Nanobody mutations against a Pecten maximus TatD-like exonuclease

The target is the TatD-like 3'-5' ssDNA/RNA exonuclease of Pecten maximus.

Target sequence: MRTQVQGDTRIVVSVGLHPHQVGEGQHLLPFLRCLDNSACGAFGEVGIDLTTNCTCRPRCRDPVACRRGQTEGQEVVLTTVLQRAVVKASLPLVLHCRDGGSGQAAASALKCIRQVPGATELVMHWHCFTGSVEQVQEWERYLPNLYLGVTALSLRTEASRRALREHDSGRLLLESDAPYLVPSGAGEGPNTPWLLGHVLRELAGLRGENPGQLAVVLNTNARRVYSLP

Starting nanobody, numbered sequentially along the chain: QVQLQESGGGLVQAGGSLRLSCAASGSGIRIRWAGWYRQAPGKEREFVATITGSGTTYYADSVKGRFTISRDNAKNTVYLQMNSLKPEDTAVYYCAVLVSYLGDPRYFDRYWGQGTQVTVSS

Predicted complex (target, then binder):
């Protein structure tokens, strides 16, 4: 679990918990306390990551069972977070989904969301989107408030480039390689350099759109999703 | 733009009932999610009840069986029926809503009410 920073800089940081990290226990309770705090601006990051190996030592005796246990642990954590989110003022949920291209993490996360009553109506931020058009279409069948987070990685993967070329700009969020920052006393809007960085320019180029106009839309989306001025 | 008007609070004897209302006013809006929260003096704001656009409800354990959240989509209004009131229910009650726009449902905004006092005398 990552530390949240309050005050002049708003950084919402969370980690997906691996099954071995869930076994360490100390990360889950502080994270749940943050979710319950009225100053918390979002739930997450939480989700499914199928790209990591187990940490059994000296060696894994049953890789299939260990992989299943890791996945089940991540699903329990995600379900717990979803149950908390449906009772808190509809704050956004920041979703982590990684599987190396198989789509299994996205399918598992969607299954968890659909099993928690009311959770499909939450505002969902698919963090660092690297999915396909088909995965987005499946998610949108059930998730009317879905936003795709665009990073440099999102723009390197051919499947996500295809999805992002035509996707509704009103459902995109811009992410940087650095934590989100809201500079004190700095200008707002399109002349904020890190908000208008290479990710914005590359995304606009991919879409055949004006970067300044796209930046206005993306800033509006972020303000609504994260309740920013 | 969108404004929330909370009503129905007041003073009531223990065992009595109140019905809180939260009406969202604004052009072309629809309530997507709503909730009630309360804050007693010297305490943190706590969850009371929520209702989603599909009608799914959740309640805090302390109010289950006594409180009922409901909504009227035609009036863009959310209600909290509070029965069997206890002195420990005394608090300022806040409505919170997520609204969407009929002209473009991909846009939404969140609003909090100003709060309405509920006082339960013993």
């Amino acid at each position: 679990m990552r530390t949240q920073v309050q005050g002049d800089t708003r950084i919402v940081v969370s980690v997906g918990l691996h099954p071995h990290q869930v076994g360490e226990g100390q990360h889950l309770l502080p994270f749940l306390r943050c979710l319950d705090n009225s100053a918390c601006g979002a739930f997450g990051e939480v989700g499914i990551d199928l790209t990591t190996n187990c940490t059994c030592r000296p060696r894994c005796r049953d890789p299939v069972a260990c992989r299943r246990g890791q996945t089940e642990g991540q699903e329990v954590v995600l379900t717990t977070v979803l149950q908390r989110a449906v009772v808190k003022a509809s704050l956004p949920l920041v979703l982590h989904c990684r599987d190396g291209g198989s789509g299994q993490a996205a399918a598992s996360a969607l299954k968890c969301i659909r099993q928690v009553p009311g959770a499909t109506e939450l505002v969902m931020h698919w963090h660092c989107f690297t999915g396909s058009v088909e995965q987005v279409q499946e998610w949108e069948r059930y998730l009317p408030n879905l936003y795709l987070g665009v990073t440099a990685l999102s723009l390197r993967t051919e499947a996500s480039r295809r999805a992002l070329r035509e996707h509704d700009s009103g459902r995109l969020l811009l992410e940087s390689d650095a934590p989100y920052l809201v500079p004190s006393g700095a200008g707002e809007g399109p002349n904020t350099p890190w908000l208008l960085g290479h990710v914005l320019r590359e995304l606009a180029g991919l879409r055949g759109e004006n970067p300044g106009q796209l930046a206005v839309v993306l800033n509006t989306n972020a303000r609504r999703v994260y309740s920013l001025p | 733009q969108v404004q929330l008007q909370e009503s129905g609070g007041g003073l009531v004897q223990a065992g009595g009932s109140l019905r809180l209302s939260c009406a969202a006013s604004g052009s072309g809006i629809r309530i997507r999610w709503a909730g009630w929260y309360r804050q007693a003096p010297g305490k943190e704001r706590e969850f009371v009840a929520t209702i989603t656009g599909s009608g799914t409800t959740y309640y805090a354990d302390s109010v289950k069986g006594r409180f009922t959240i409901s909504r009227d989509n035609a009036k863009n209004t959310v209600y909290l029926q509070m029965n069997s009131l206890k002195p420990e229910d005394t608090a300022v009650y806040y409505c919170a809503v997520l609204v969407s726009y009929l002209g473009d449902p991909r846009y939404f905004d969140r609003y909090w009410g100003q709060g309405t006092q509920v006082t339960v005398s013993s």

All structures and binding outcomes here are computed predictions, and none has been measured.

Trial 1. R110K shortens an arginine in the binder's CDR3 that hydrogen-bonds to target S227 and to the backbone of target S90, R224 and V225. Predicted binding is much weaker, so the starting design remains the incumbent. The variant has no reliable placement on the target, probably because lysine's single amine cannot bridge the partners that arginine reaches in this pose.

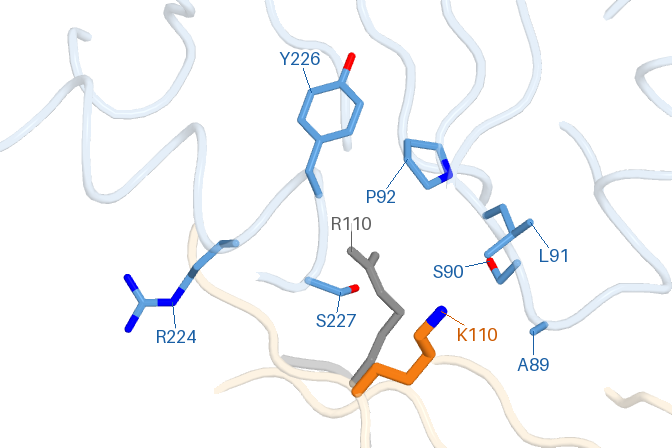
R110K near target S90, R224 and S227, with the old side chain in gray, the new one in orange and target residues in blue. Here and below, any dashes link polar atoms that lie close in one sampled model; the text counts only contacts that most of the models share.

Trial 2. L98F puts an aromatic ring in place of a CDR3 leucine that only grazes target V123. The variant comes out far behind in the prediction and is dropped. No dependable complex emerges, and the leucine's slight contact does not explain the loss, though the ring may be too bulky for the base of the loop.

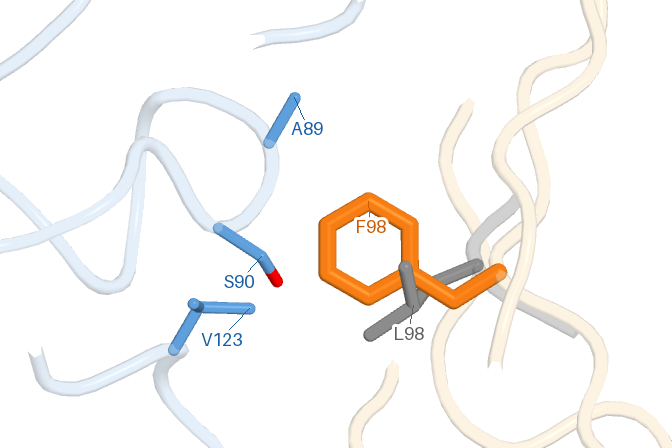
L98F beside target A89, S90 and V123.

Trial 3. T52V and S54D change CDR2 residues that hydrogen-bond to target E121, while F108R and R110K change CDR3. Binder F108 lies against target V123, Y147, R224 and V225, and binder R110 makes the bonds described in trial 1. The variant is expected to be a stronger binder and becomes the incumbent, with all four mutations. The pose shifts: binder R108 forms a salt bridge with target E121 and rests on P144 and N145, and binder R32 also pairs with that glutamate. Binder V52 sits on target P117 and G118, binder D54 just brushes the proline, and binder K110 hydrogen-bonds to the backbone of target A89. Giving E121 positive partners in place of its CDR2 hydrogen bonds may account for the gain, but no single mutation can take the credit. R110K, harmful alone, is tolerated here, perhaps because the new pose offers lysine a different partner.

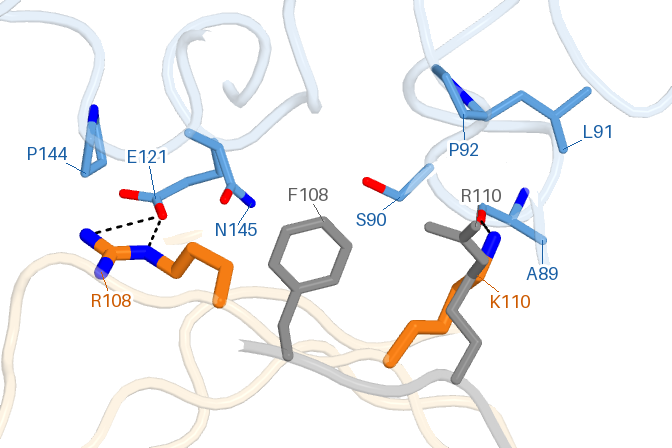
R110K and F108R with target A89, E121, P144 and N145.

Trial 4. W33F replaces a CDR1 tryptophan that hydrogen-bonds to the backbone of target V86 and leans on A89 and S90. Predicted binding is far weaker, and the incumbent stands. The variant cannot be placed with confidence. Phenylalanine may fit poorly because it keeps a flat, rigid ring while giving up the hydrogen bond that helps seat the indole.

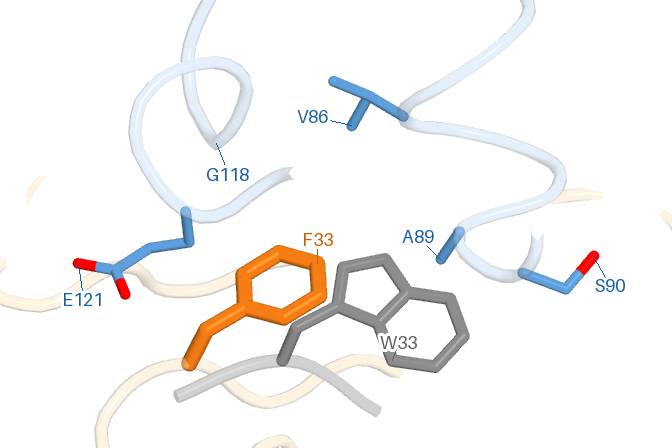
W33F next to target V86, A89 and S90.

Trial 5. W33I exchanges the same tryptophan, with its contacts to target V86, A89 and S90, for a branched aliphatic residue. This design comes out ahead in the prediction and is carried forward. Binder I33 rests against target A89 and E121, while binder T50 gains contact with target V87 and binder K110 packs against target A89. The tryptophan's hydrogen bond is therefore dispensable, and a compact side chain probably lets the neighboring surfaces settle together better than either ring does.

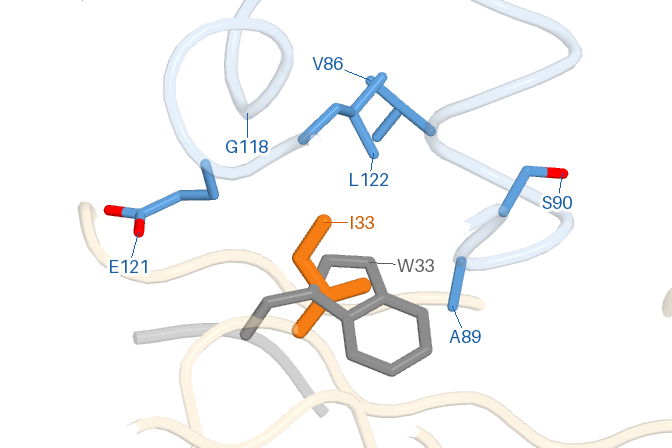
W33I among target V86, A89, G118 and E121.

Trial 6. R32P, V52I, L98H and R106Q are made together. Binder R32 pairs with target E121, binder V52 covers target P117 and G118, and binder L98 lightly touches target A89 and E121. Binder R106 forms a salt bridge with target E140 and hydrogen bonds with P144 and R171. The variant is expected to be a much weaker binder and is discarded. It yields no trustworthy pose. Proline removes a salt bridge and constrains the CDR1 backbone, which is a plausible cause, but the four effects cannot be separated.

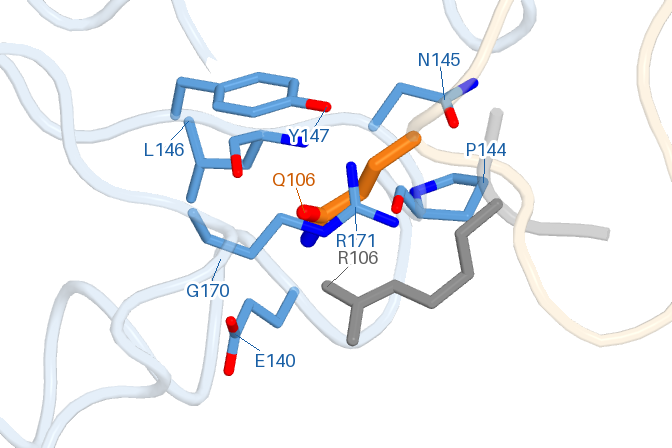
R106Q near target E140, P144 and R171, with the variant laid onto the earlier design's pose.

Trial 7. I33F, V52I, L98G and Y107V span all three binder loops. In the incumbent, I33 and, more faintly, L98 touch target A89 and E121, while binder V52 meets target P117 and G118 and binder Y107 lies along target R224. The combination falls far behind in the prediction, and none of it is kept. Its contacts are uncertain. Phenylalanine at position 33 is a suspect after trial 4, although glycine could also loosen CDR3 and valine offers R224 less surface than tyrosine does.

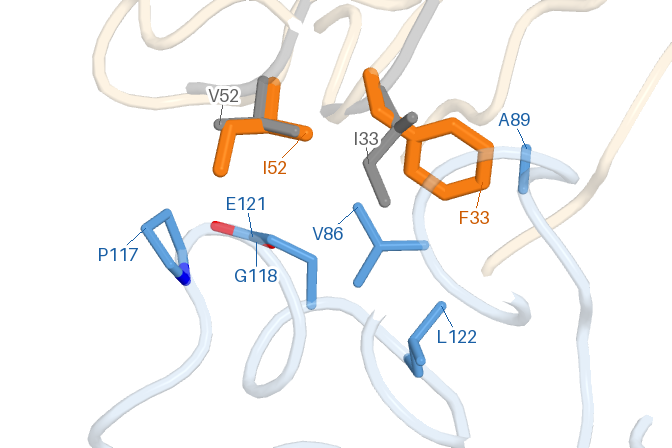
I33F and V52I overlaid on the earlier design's pose, with target A89, P117, G118 and E121.

Trial 8. V52Q puts a longer, polar side chain where the binder's valine rests on target P117 and G118. Predicted binding is much weaker, so valine stays. No convincing pose is found. The proline and glycine present a small, largely nonpolar surface, where an amide may lose its water without finding a good partner.

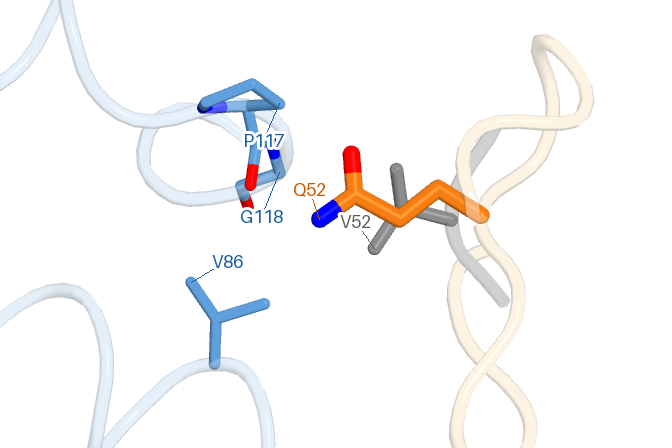
V52Q superimposed on the earlier design's pose, beside target V86, P117 and G118.

Trial 9. R32A, Y58D, Y107F and R108T alter two arginines and two tyrosines of the binder. Both arginines form salt bridges with target E121, and binder Y107 contacts target R224. Binder Y58, in CDR2, covers target Q83, V86 and V87 and hydrogen-bonds to the backbone of P117. The prediction puts this variant far behind the incumbent, which is retained. With no reliable structure, the cause is open: losing both partners of E121 and placing a carboxylate against the target's valines could each be costly.

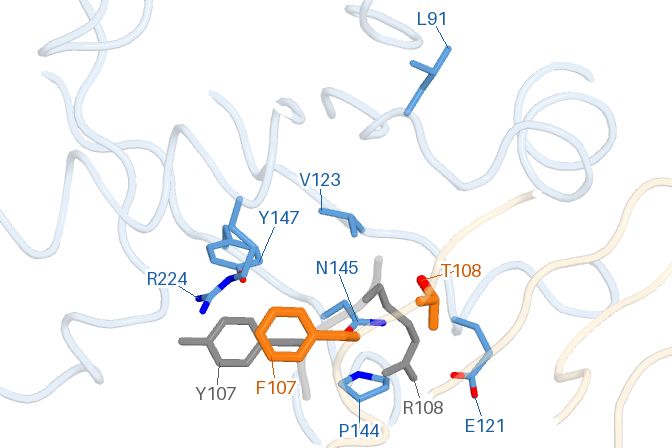
R108T and Y107F with target E121, N145 and R224.

Trial 10. V52I and Y58I change the CDR2 residues that cover target P117, G118 and the helix around V87. They come with L98Y, at the binder's light contact with target A89 and E121, and R106Q, at its salt bridge with target E140. The result is expected to be a far weaker binder and is set aside. Its position on the target is unresolved. Loss of the Y58 ring and hydroxyl may matter, as may aromatic bulk at position 98, recalling trial 2, but neither is isolated here.

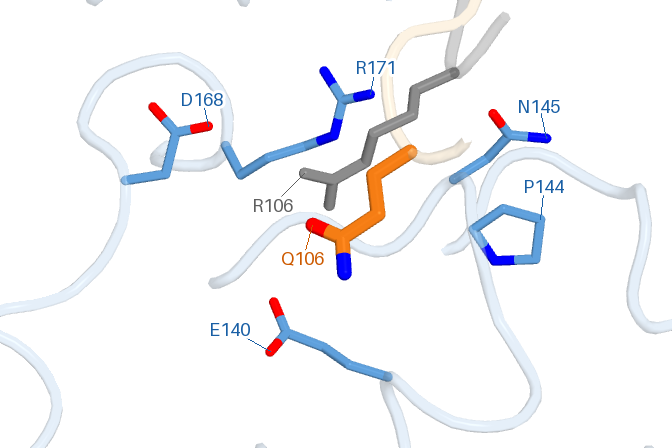
R106Q alongside target E140, P144 and R171.

Trial 11. K110V removes a binder lysine that, in the incumbent, hydrogen-bonds to the backbone of target K88 and lies against A89. Predicted binding is far weaker, and lysine is kept. The variant has no well-defined pose. Valine is short and has no side-chain donor, so it presumably cannot engage the backbone of this target loop.

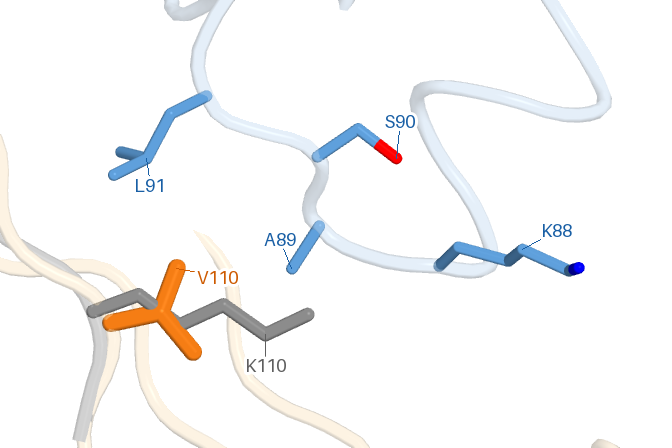
K110V laid onto the earlier design's pose, near target K88, A89 and S90.

Trial 12. R106E reverses the charge of the CDR3 arginine that pairs with target E140, bonds to the backbone of P144 and sits against the like-charged target R171. Predicted binding is about the same, and the incumbent is unchanged. Binder E106 keeps only the hydrogen bond from its own backbone to target R171. Relief of repulsion may offset the lost contacts, or this side chain may contribute little. Either reading makes R106Q a less likely cause of the losses in trials 6 and 10.

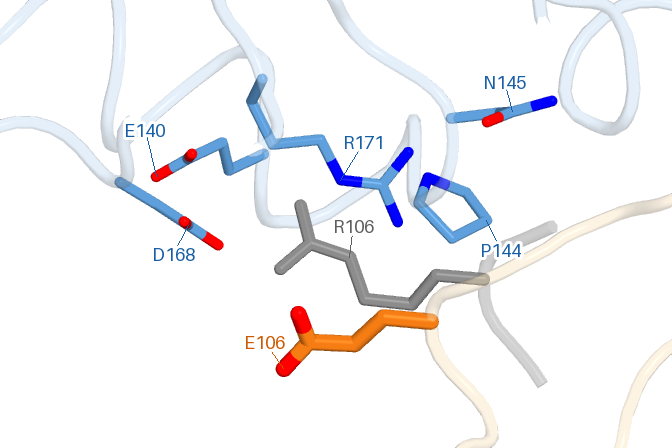
R106E with target E140, P144, D168 and R171.

Trial 13. R30S replaces a CDR1 arginine that has no consistent contact with the target. The variant is expected to be a stronger binder and takes over as the incumbent. Serine makes no lasting contact either, so direct interactions do not explain the gain. An effect on loop shape or overall charge is possible.

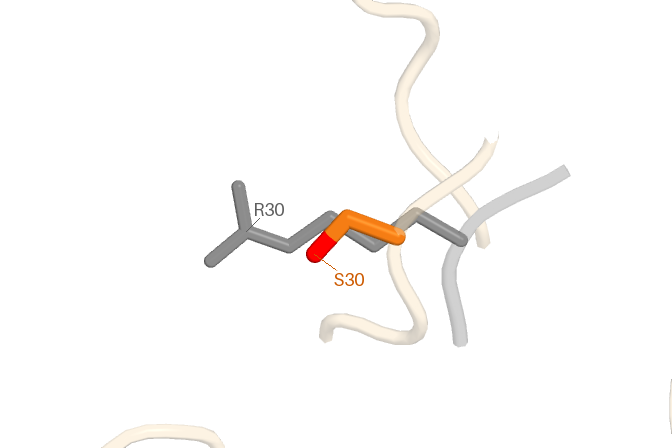
R30S, with no target residue close enough to be drawn.

Trial 14. V52Y introduces a large aromatic side chain at the binder's contact with target P117 and G118. It comes out far behind in the prediction and is not adopted. No credible complex is obtained. Together with V52Q, this suggests that there is little room for a long side chain against this target loop.

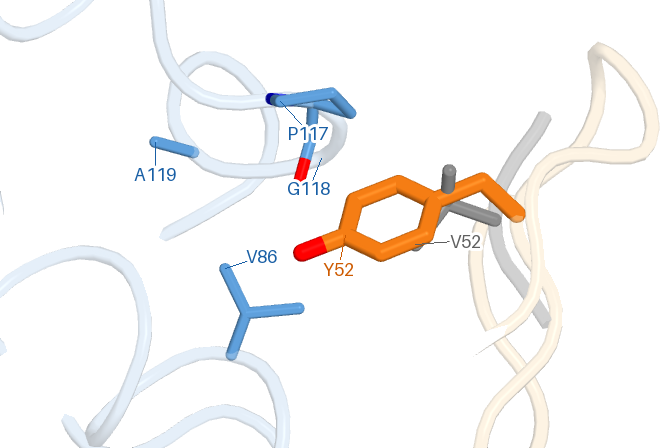
V52Y placed on the earlier design's pose, next to target P117, G118 and A119.

The best design overall is that of trial 13, which carries R30S, W33I, T52V, S54D, F108R and R110K. Its interface is modelled with confidence, and its predicted binding is much stronger than that of the starting nanobody.

Final sequence: QVQLQESGGGLVQAGGSLRLSCAASGSGISIRIAGWYRQAPGKEREFVATIVGDGTTYYADSVKGRFTISRDNAKNTVYLQMNSLKPEDTAVYYCAVLVSYLGDPRYRDKYWGQGTQVTVSS

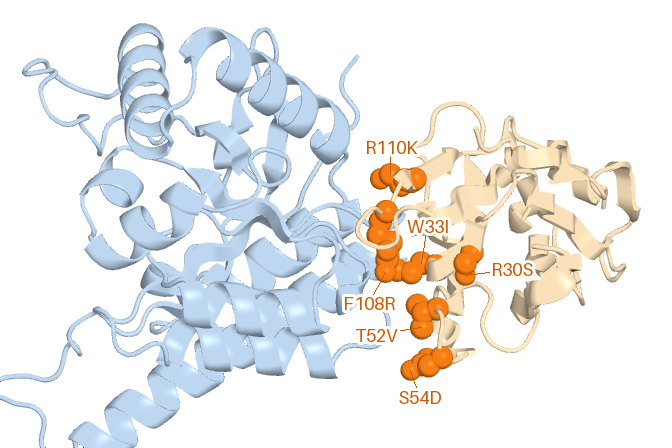
The whole final complex, with the target in pale blue, the binder in pale orange and side chains that differ from the start as orange spheres.

Against this target, the predictions favor a binder that meets target E121 with positive charge, supplied by arginines at positions 32 and 108, and fits the nearby nonpolar surface closely. Compact aliphatic residues suit binder positions 33 and 52, with isoleucine against target G118 and E121 and valine against P117 and G118. Binder F47, T50 and Y58 cover target V87, while binder Y37 and a long donor at position 110, here lysine, hydrogen-bond to the target backbone around A89. Binder Y107 and D109 engage target R224 through packing and a salt bridge, although neither is tested alone.

The predictions disfavor phenylalanine at binder position 33, long or bulky residues at 52 and valine at 110. Leucine is the preferred choice at 98, where it ends up against target S90 and E121, since every variant that replaces it falls far behind. Binder position 106 tolerates either charge despite the arginine's visible contacts, and position 30 favors serine over arginine without steadily touching the target.